# An antibody Fv against the Methanocella HicA toxin

The starting design was an antibody Fv set against a strand–loop–strand segment of HicA, the toxin of a Methanocella toxin–antitoxin pair. All structures and binding outcomes here were computed predictions, and none came from an assay.

Target sequence: MTKQAPIEPQKLVKLLEKLGYVNKTTDGLHAIFQREGNVKSIMIQQTRDLTPALLKQVLIKVSDQTGVSINTLNDMLKEM

Starting design: VH: QVQLVQSGAEVKKTGSSVKVSCKASGYTLTGSYVHWVRQAPGQALEWMGHFNLRNDNTKYNDKFKGRVTLTVDRSMSTAYMELSSLRSEDTAMYYCKTFYYKTLYWGQGTMVTVSS VL: DIVMTQSPDSLAVSLGERATINCKSSQSLLVDDGNKQAATWYQQKPGQPPKLLIYWGDIRFSGVPDRFSGSGSGTDFTLTISSLQAEDVAVYYCQNYDDGGITFGQGTKVEIK

Predicted complex (target, then binder):
């Protein structure tokens, strides 16, 4: 329950890749993830850890785009 | 210290090949892309291609496609750029760059001079 | 292919004065519903690799003096040096990318007038 520490952006990147997102950029500074055939994207700033609040906002977007519940997304992050 | 260390300067003849190395020091080369960029004297930066460390795929600038081969030796944490059929126009400083752990690293550059 | 066009090609500015460099991309890479742009600015001095100044269009990289700022939207990007210092004499490059590649502007040489 208490994942209060900032999270490494690499964990979120791995989550997105498992969900079928592809990074549209290649320099690491600008991580822009999209799913095939979808115009909506997820932006990840890879230069700093994500706060719990920022992570929640990203997971809401991922849930909306994929249909995977936020609880399931959090469980997937825990296994990483 | 985390850094990218490139091989030394090369003097080559037209028609030959050059292979530039880019060794990650202080970490294992993982997780992102290694890009290669060159710059002829007094000219702009020019992207040559990349190697995707996650899946070993490569992509090349069409200008160089067919002459550039990018590889990685993961056990040595070293990326390589090989440019074949060298021309005088290939005289340039060659850089590797990669993103690792929240920041961007450039190698120090490798000067390749091509003469007849 | 995305083309990045910088202007001017060279710029002479008095110490302490403002330097403004423009960059235009042939295509837009707006993200986050058009609220962010993926544009990068580098500084390069002779014999050195490029040094990152600005990314995400307006985010200053750690250790970069606050006299450097980035702005712009869509296809138009600007790098501003609010008060030019002697150590700011360099060539400046904008950069953007397409799906898998990198595109650089042709560079802007900044000199002291």
């Amino acid at each position: 329950m208490t994942k209060q520490a900032p999270i490494e952006p690499q964990k979120l990147v791995k989550l997105l890749e498992k969900l079928g997102y592809v990074n549209k950029t290649t320099d690491g500074l600008h991580a822009i993830f999209q799913r095939e055939g979808n115009v909506k994207s997820i932006m990840i700033q890879q230069t700093r850890d994500l706060t719990p609040a920022l992570l929640k906002q990203v997971l809401i977007k991922v849930s909306d785009q994929t249909g995977v519940s936020i609880n399931t997304l959090n469980d997937m992050l825990k296994e990483m | 210290q985390v850094q990218l260390v490139q091989s030394g300067a090369e003097v080559k003849k037209t028609g030959s090949s050059v292979k530039v190395s880019c060794k990650a020091s202080g970490y294992t080369l993982t997780g992102s892309y290694v890009h290669w960029v060159r710059q002829a004297p007094g000219q702009a930066l020019e992207w040559m291609g990349h190697f995707n460390l996650r899946n070993d795929n490569t992509k090349y600038n069409d200008k160089f496609k067919g002459r550039v081969t990018l590889t990685v030796d993961r056990s040595m944490s070293t990326a390589y750029m090989e440019l074949s059929s060298l021309r005088s126009e290939d005289t340039a400083m060659y850089y590797c760059k990669t993103f690792y752990y929240k920041t961007l690293y450039w190698g120090q550059g490798t000067m390749v001079t091509v003469s007849s | 292919d995305i083309v990045m066009t910088q202007s001017p090609d060279s710029l002479a500015v008095s110490l302490g004065e403002r330097a403004t460099i423009n960059c235009k991309s042939s295509q837009s890479l707006l993200v986050d519903d058009g609220n962010k742009q993926a544009a990068t600015w580098y500084q390069q001095k002779p014999g050195q690799p490029p040094k990152l100044l600005i990314y995400w269009g307006d985010i200053r990289f750690s250790g970069v003096p606050d006299r450097f700022s980035g702005s712009g939207s869509g296809t138009d990007f600007t790098l501003t040096i609010s008060s030019l210092q002697a150590e700011d004499v360099a060539v400046y490059y904008c950069q953007n990318y397409d799906d898998g590649g990198i595109t650089f502007g042709q560079g802007t040489k900044v000199e002291i007038k």

Numbering runs sequentially along each chain. Heavy Tyr33, His35 and His50 gathered around target Thr26, while heavy Phe99 and light Leu52 and Tyr55 covered target Leu29. Light Trp56 and Tyr97 both packed against target His30 and hydrogen-bonded to it. Salt bridges joined heavy Arg54 to target Glu17, heavy Lys102 to target Asp49, and light Asp32 to target Lys61.

## Around target His30 and Ile32

Round 1 changed light tyrosine 97 to asparagine and light glycine 100 to arginine, both in CDR-L3, and computed binding stayed about level. Tyr97 had touched target Thr25, Asp27 and His30. Asn97 kept Asp27 and hydrogen-bonded to target Thr26, perhaps offsetting the lost ring, while Arg100 found no stable partner. The starting design remained the running best.

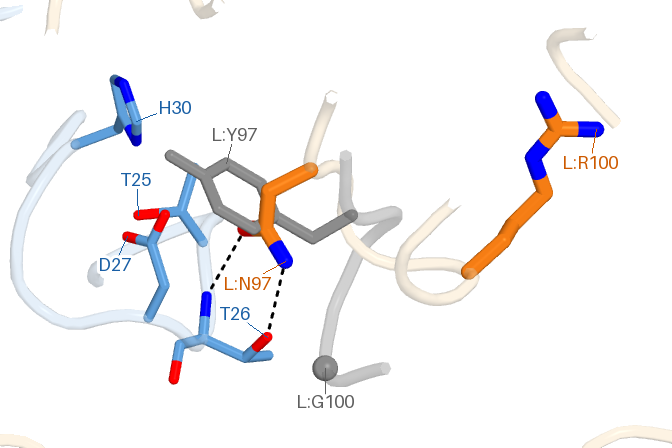
Light tyrosine 97 to asparagine and glycine 100 to arginine near target Thr25, Thr26, Asp27 and His30, with old side chains gray, new ones orange and target residues blue. Throughout, dashed lines are the polar contacts of just the one model drawn; the text counts only contacts that most of the models share.

In round 2, heavy lysine 102 to arginine with light valine 31 to isoleucine ranked about the same and was not kept. Both substitutions conserved the chemistry: Arg102 still paired with target Asp49, and Ile31 still lay against target Ile32. Packing on target Arg48 and the salt bridge to target Lys61 were lost.

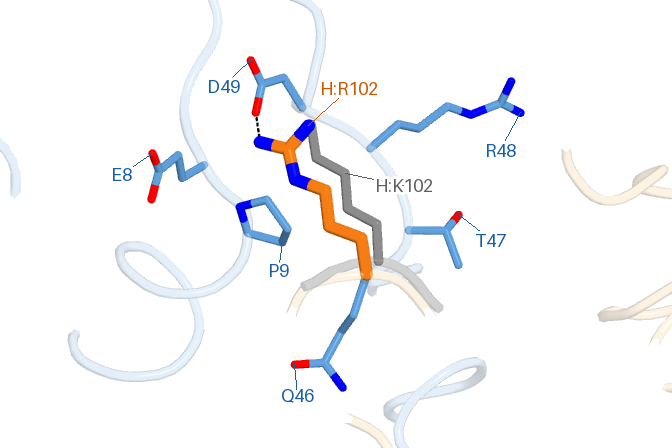
Heavy lysine 102 to arginine beside target Thr47, Arg48 and Asp49.

Round 3 combined light valine 31 to alanine with light isoleucine 59 to leucine, for a large predicted loss. Val31 had rested on target Ile32, whereas Ile59 had only grazed target Gln45. Alanine may have been too short to reach Ile32, but the variant could not be placed reliably, so its contacts offered no explanation. It was discarded.

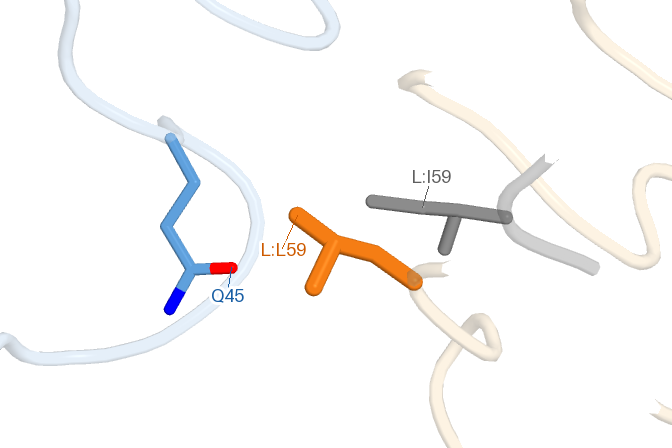
Light isoleucine 59 to leucine near target Gln45.

Light alanine 39 to leucine and light tyrosine 97 to isoleucine, in round 4, left the ranking essentially unchanged and were not retained. Leu39, like alanine, only brushed target His30. Ile97 packed against target Thr26, Asp27 and His30 without tyrosine's hydrogen bond, suggesting that an aliphatic side chain could serve there.

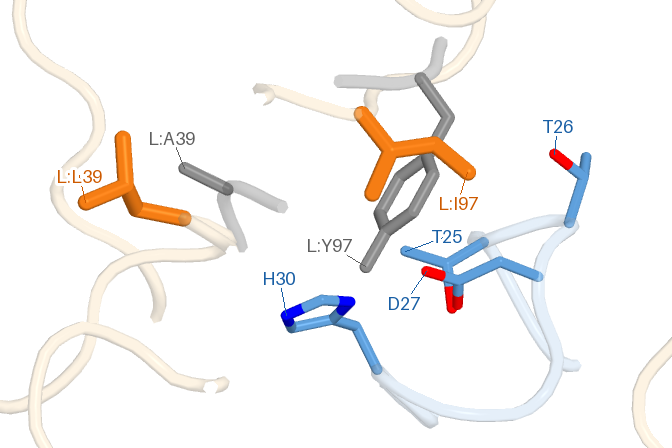
Light tyrosine 97 to isoleucine and alanine 39 to leucine with target Thr25, Thr26, Asp27 and His30.

Round 5 changed light valine 31 to tyrosine and light tryptophan 56 to serine, giving a predicted gain and a new running best. In a shifted pose, Tyr31 in CDR-L1 reached target Lys24, Gln34 and Ser41 as well as Ile32. Ser56 in CDR-L2 gave up tryptophan's contacts with target Leu29, Ile32 and Met43 but hydrogen-bonded to His30. Removing bulk from one loop may have let the other loop's new ring settle across the target's strands, although neither substitution was tested alone.

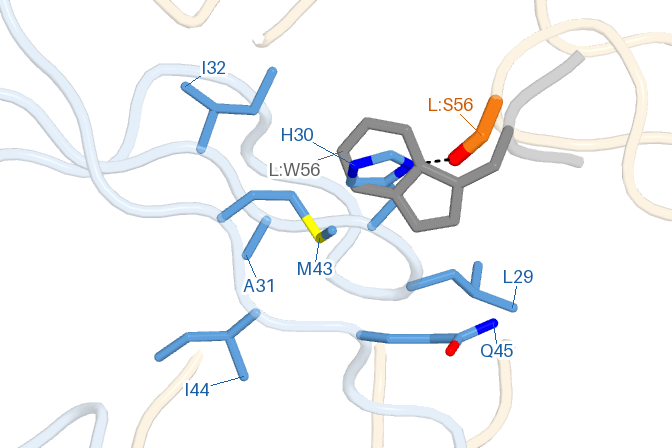
Light tryptophan 56 to serine among target Leu29, His30, Ile32 and Met43.

## The target segment from Thr25 to Leu29

In round 6, light glycine 100 to isoleucine and light isoleucine 102 to valine lowered computed binding and were dropped. In the running best, the Gly100 backbone hydrogen-bonded to target Thr26. Ile100 made no lasting contact, and position 102 stayed marginal. A branched residue may have disfavored the backbone shape that glycine allowed in this pose.

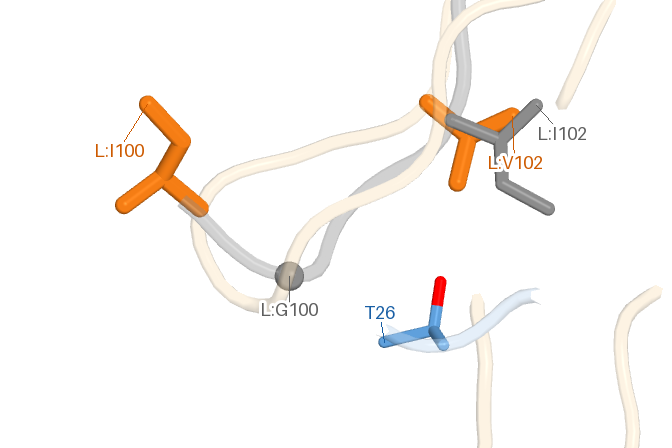
Light glycine 100 to isoleucine and isoleucine 102 to valine near target Thr26, with the old binder laid onto the new pose.

Round 7, heavy lysine 97 to leucine with light isoleucine 59 to alanine, was inferior by the score and was set aside. Lys97 in CDR-H3 had formed a salt bridge with target Asp27, which leucine could not replace, and Ala59 lost a faint contact with target Gln45. Heavy-chain packing on target Asn23, Thr26 and Leu29 also thinned. The missing charge pair was a plausible cause.

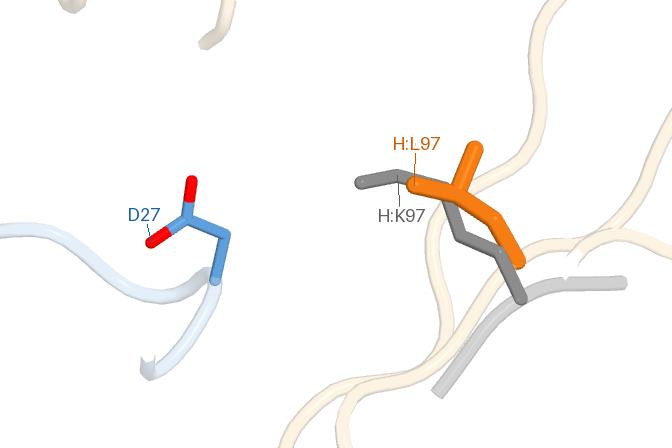
Heavy lysine 97 to leucine beside target Asp27.

With light isoleucine 59 to threonine and light tyrosine 97 to valine, round 8 ranked better and became the running best. Val97 lost tyrosine's hydrogen bond to target Asp27 but added Thr26 to its packing on Thr25 and Asp27, while Thr59 stayed peripheral. The pose moved, bringing heavy Phe99 onto target Thr47 and light Ala38 onto target His30. Compact valine may have fitted this segment more closely, though its effect was not separated from threonine's.

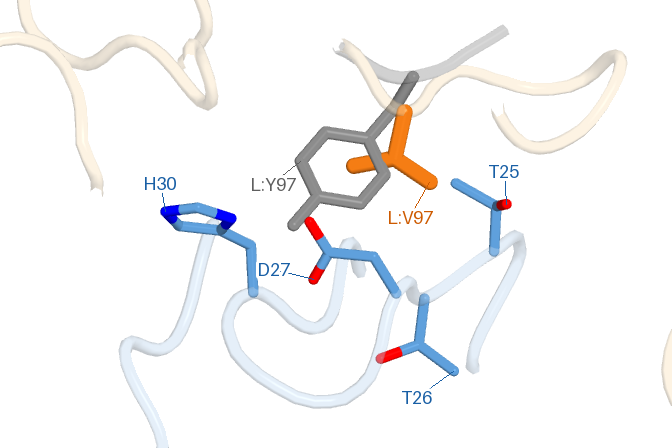
Light tyrosine 97 to valine with target Thr25, Thr26, Asp27 and His30, the old binder superposed on the new pose.

Round 9 changed heavy leucine 104 to lysine and light threonine 40 to valine, and computed binding went down. Leu104 had packed against target Leu29, but lysine held no steady contact. Val40 picked up Leu29, yet the hydrogen bond from heavy Tyr33 to target Asn23 disappeared, as did some light-chain packing on target Thr26 and His30. Neither substitution was kept.

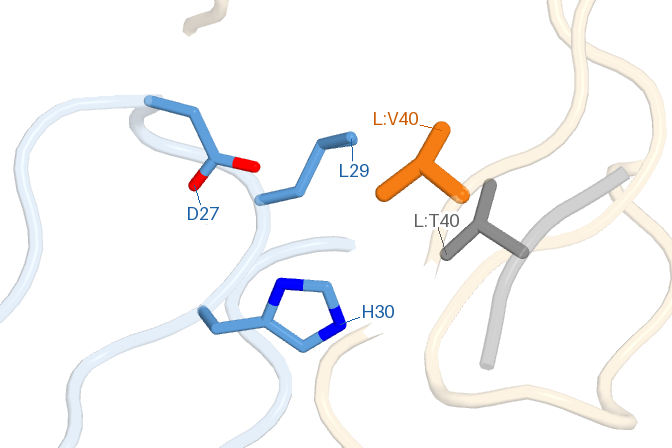
Light threonine 40 to valine near target Asp27, Leu29 and His30.

## The flanking strands and the helix bearing target Lys61

Heavy tyrosine 33 to histidine and light glycine 34 to aspartate made no appreciable difference to the ranking in round 10. His33 in CDR-H1 preserved packing on target Thr26 but lost the hydrogen bond to Asn23. Asp34 formed a salt bridge with target Lys61, where glycine had lacked a partner. The effects may have cancelled or both been small, and the running best stood.

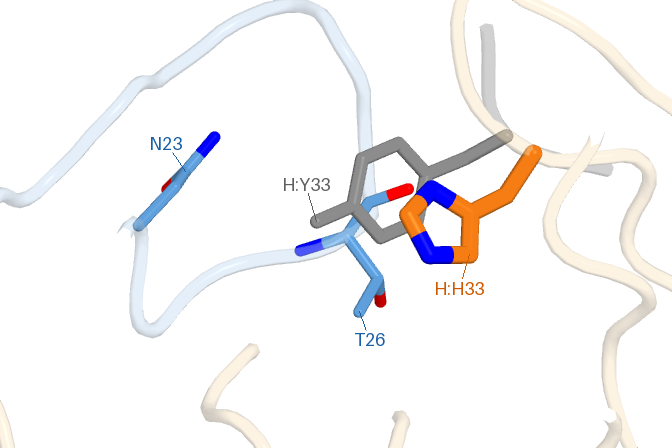
Heavy tyrosine 33 to histidine beside target Asn23 and Thr26.

Round 11 made three light-chain substitutions, aspartate 32 to glutamine, threonine 40 to leucine and serine 56 to tyrosine, and ranked far worse. Gln32 lost aspartate's contact with target Lys61 and its hydrogen bond to the Met43 backbone. Leu40 packed on target His30, and Tyr56 spread over His30, Met43 and Gln45, but heavy-chain contacts with target Asn23, Leu29 and Thr47 fell away. Added bulk near His30 may have disturbed the wider fit. All three were dropped.

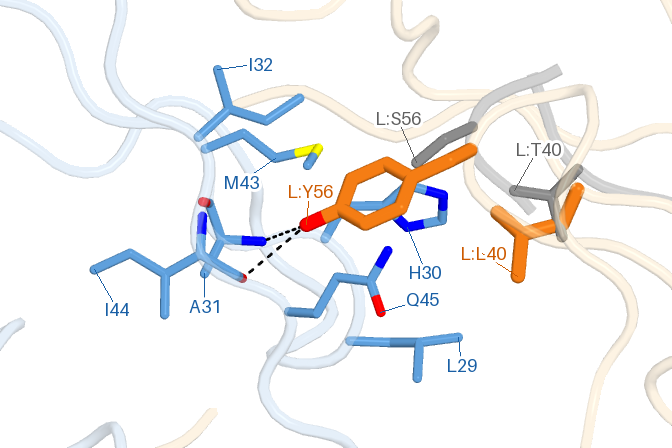
Light serine 56 to tyrosine and threonine 40 to leucine around target His30, Met43 and Gln45, with the old binder laid onto the new pose.

In round 12, light glycine 34 to aspartate with light aspartate 99 to glutamate produced a predicted loss and was not adopted. Asp34 again paired with target Lys61. Where Asp99 had only skimmed the target, the longer Glu99 packed on Lys24 and Ile32 and hydrogen-bonded to Ser41. Light Asp98 lost its backbone hydrogen bond to target Thr25, but the mostly richer contacts did not explain the outcome.

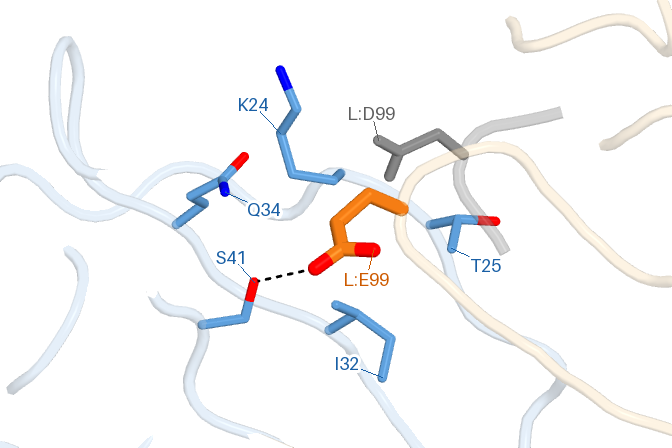
Light aspartate 99 to glutamate among target Lys24, Thr25, Ile32, Gln34 and Ser41.

Round 13 paired heavy histidine 35 to arginine with heavy arginine 54 to asparagine and was inferior by the score, leaving the running best in place. Arg35 kept the hydrogen bond to the target Thr26 backbone and added packing on Asp27. Asn54, shorter and uncharged, lost the salt bridge to target Glu17, which may have outweighed that addition.

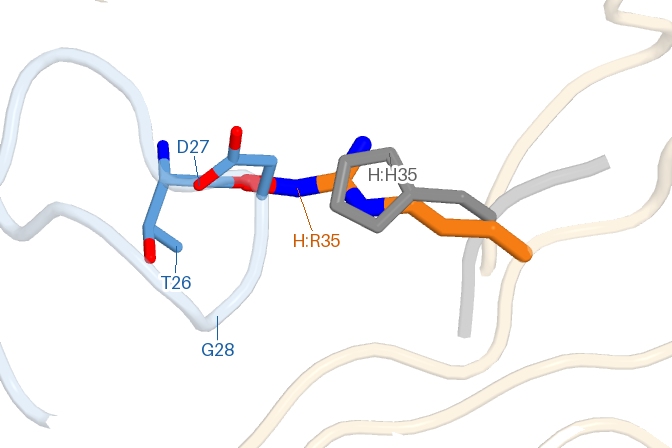
Heavy histidine 35 to arginine near target Thr26, Asp27 and Gly28.

Round 14 combined heavy tyrosine 33 to histidine, heavy leucine 104 to glutamate and light aspartate 99 to glutamate, and computed binding went up, making this the running best. His33 traded the bond to target Asn23 for packing on Thr25, Glu99 engaged target Lys24 and Ser41, and light Lys36 gained contacts with target Met43 and Leu54.

Glu104 left target Leu29 and found no stable partner. Since His33 and Glu99 had each appeared earlier without a gain, the benefit may have depended on Glu104 acting indirectly, on the combination, or on the absence of light Asp34.

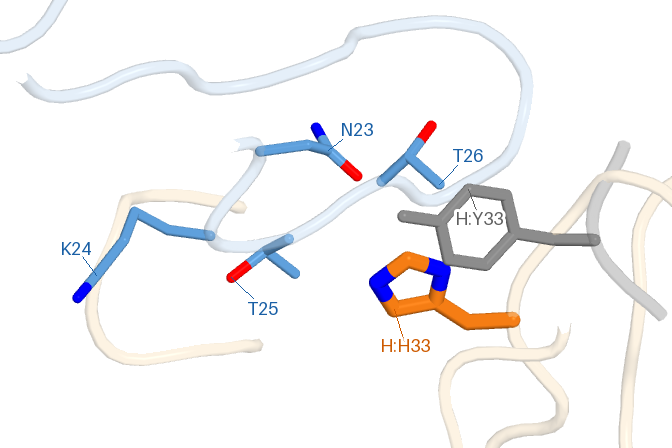
Heavy tyrosine 33 to histidine along target Asn23, Lys24, Thr25 and Thr26.

In round 15, heavy histidine 33 to aspartate and light aspartate 33 to tyrosine ranked worse and were not kept. Heavy Asp33 held target Thr26 but lost Thr25. Light Tyr33 exchanged target Gln57 for a broad, largely hydrophobic patch including Met43, Leu50, Leu54 and Val58. Light Lys36 meanwhile lost its hold on Met43 and Leu54, suggesting that the ring displaced existing interactions.

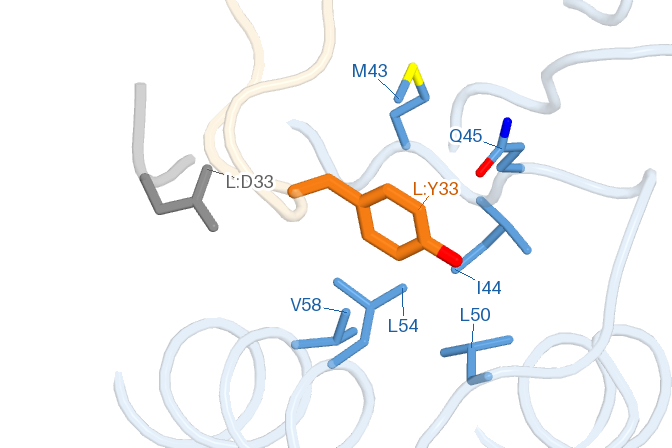
Light aspartate 33 to tyrosine against target Met43, Leu50, Leu54 and Val58, the old binder superposed on the new pose.

## The whole interface

The round 14 design was the best overall and ranked far better than the start, with a moderately confident predicted interface. Its substituted residues were heavy His33 and Glu104, and light Tyr31, Ser56, Thr59, Val97 and Glu99.

Final design: VH: QVQLVQSGAEVKKTGSSVKVSCKASGYTLTGSHVHWVRQAPGQALEWMGHFNLRNDNTKYNDKFKGRVTLTVDRSMSTAYMELSSLRSEDTAMYYCKTFYYKTEYWGQGTMVTVSS VL: DIVMTQSPDSLAVSLGERATINCKSSQSLLYDDGNKQAATWYQQKPGQPPKLLIYSGDTRFSGVPDRFSGSGSGTDFTLTISSLQAEDVAVYYCQNVDEGGITFGQGTKVEIK

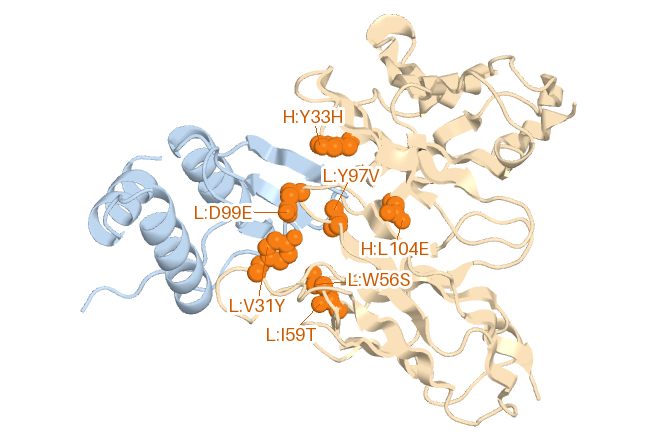
The final complex, with the target pale blue, the binder pale orange and side chains that differ from the start as orange spheres.

The predictions favored close coverage of the target from Thr25 to His30. Rings at heavy 33, 35, 50 and 99 supplied much of it, with light Leu52 and Tyr55 on target Leu29. The better designs had a small hydrogen-bonding residue at light 56 beside target His30, a compact aliphatic one at light 97, and an aromatic one at light 31 across the neighboring strands. Light Lys36 and Glu99 added polar contacts to the target's Met43 backbone and Ser41.

The predictions disfavored combinations that added bulk at light 40 and 56, shrank light 31, put tyrosine at light 33 or isoleucine at light 100, or placed lysine at heavy 104. They also favored keeping positive charges at heavy 54 and 97, which had paired with target acidic residues in earlier poses. Because substitutions always came in groups, each positional preference remained an inference, and extra contacts at one site did not reliably bring a predicted gain.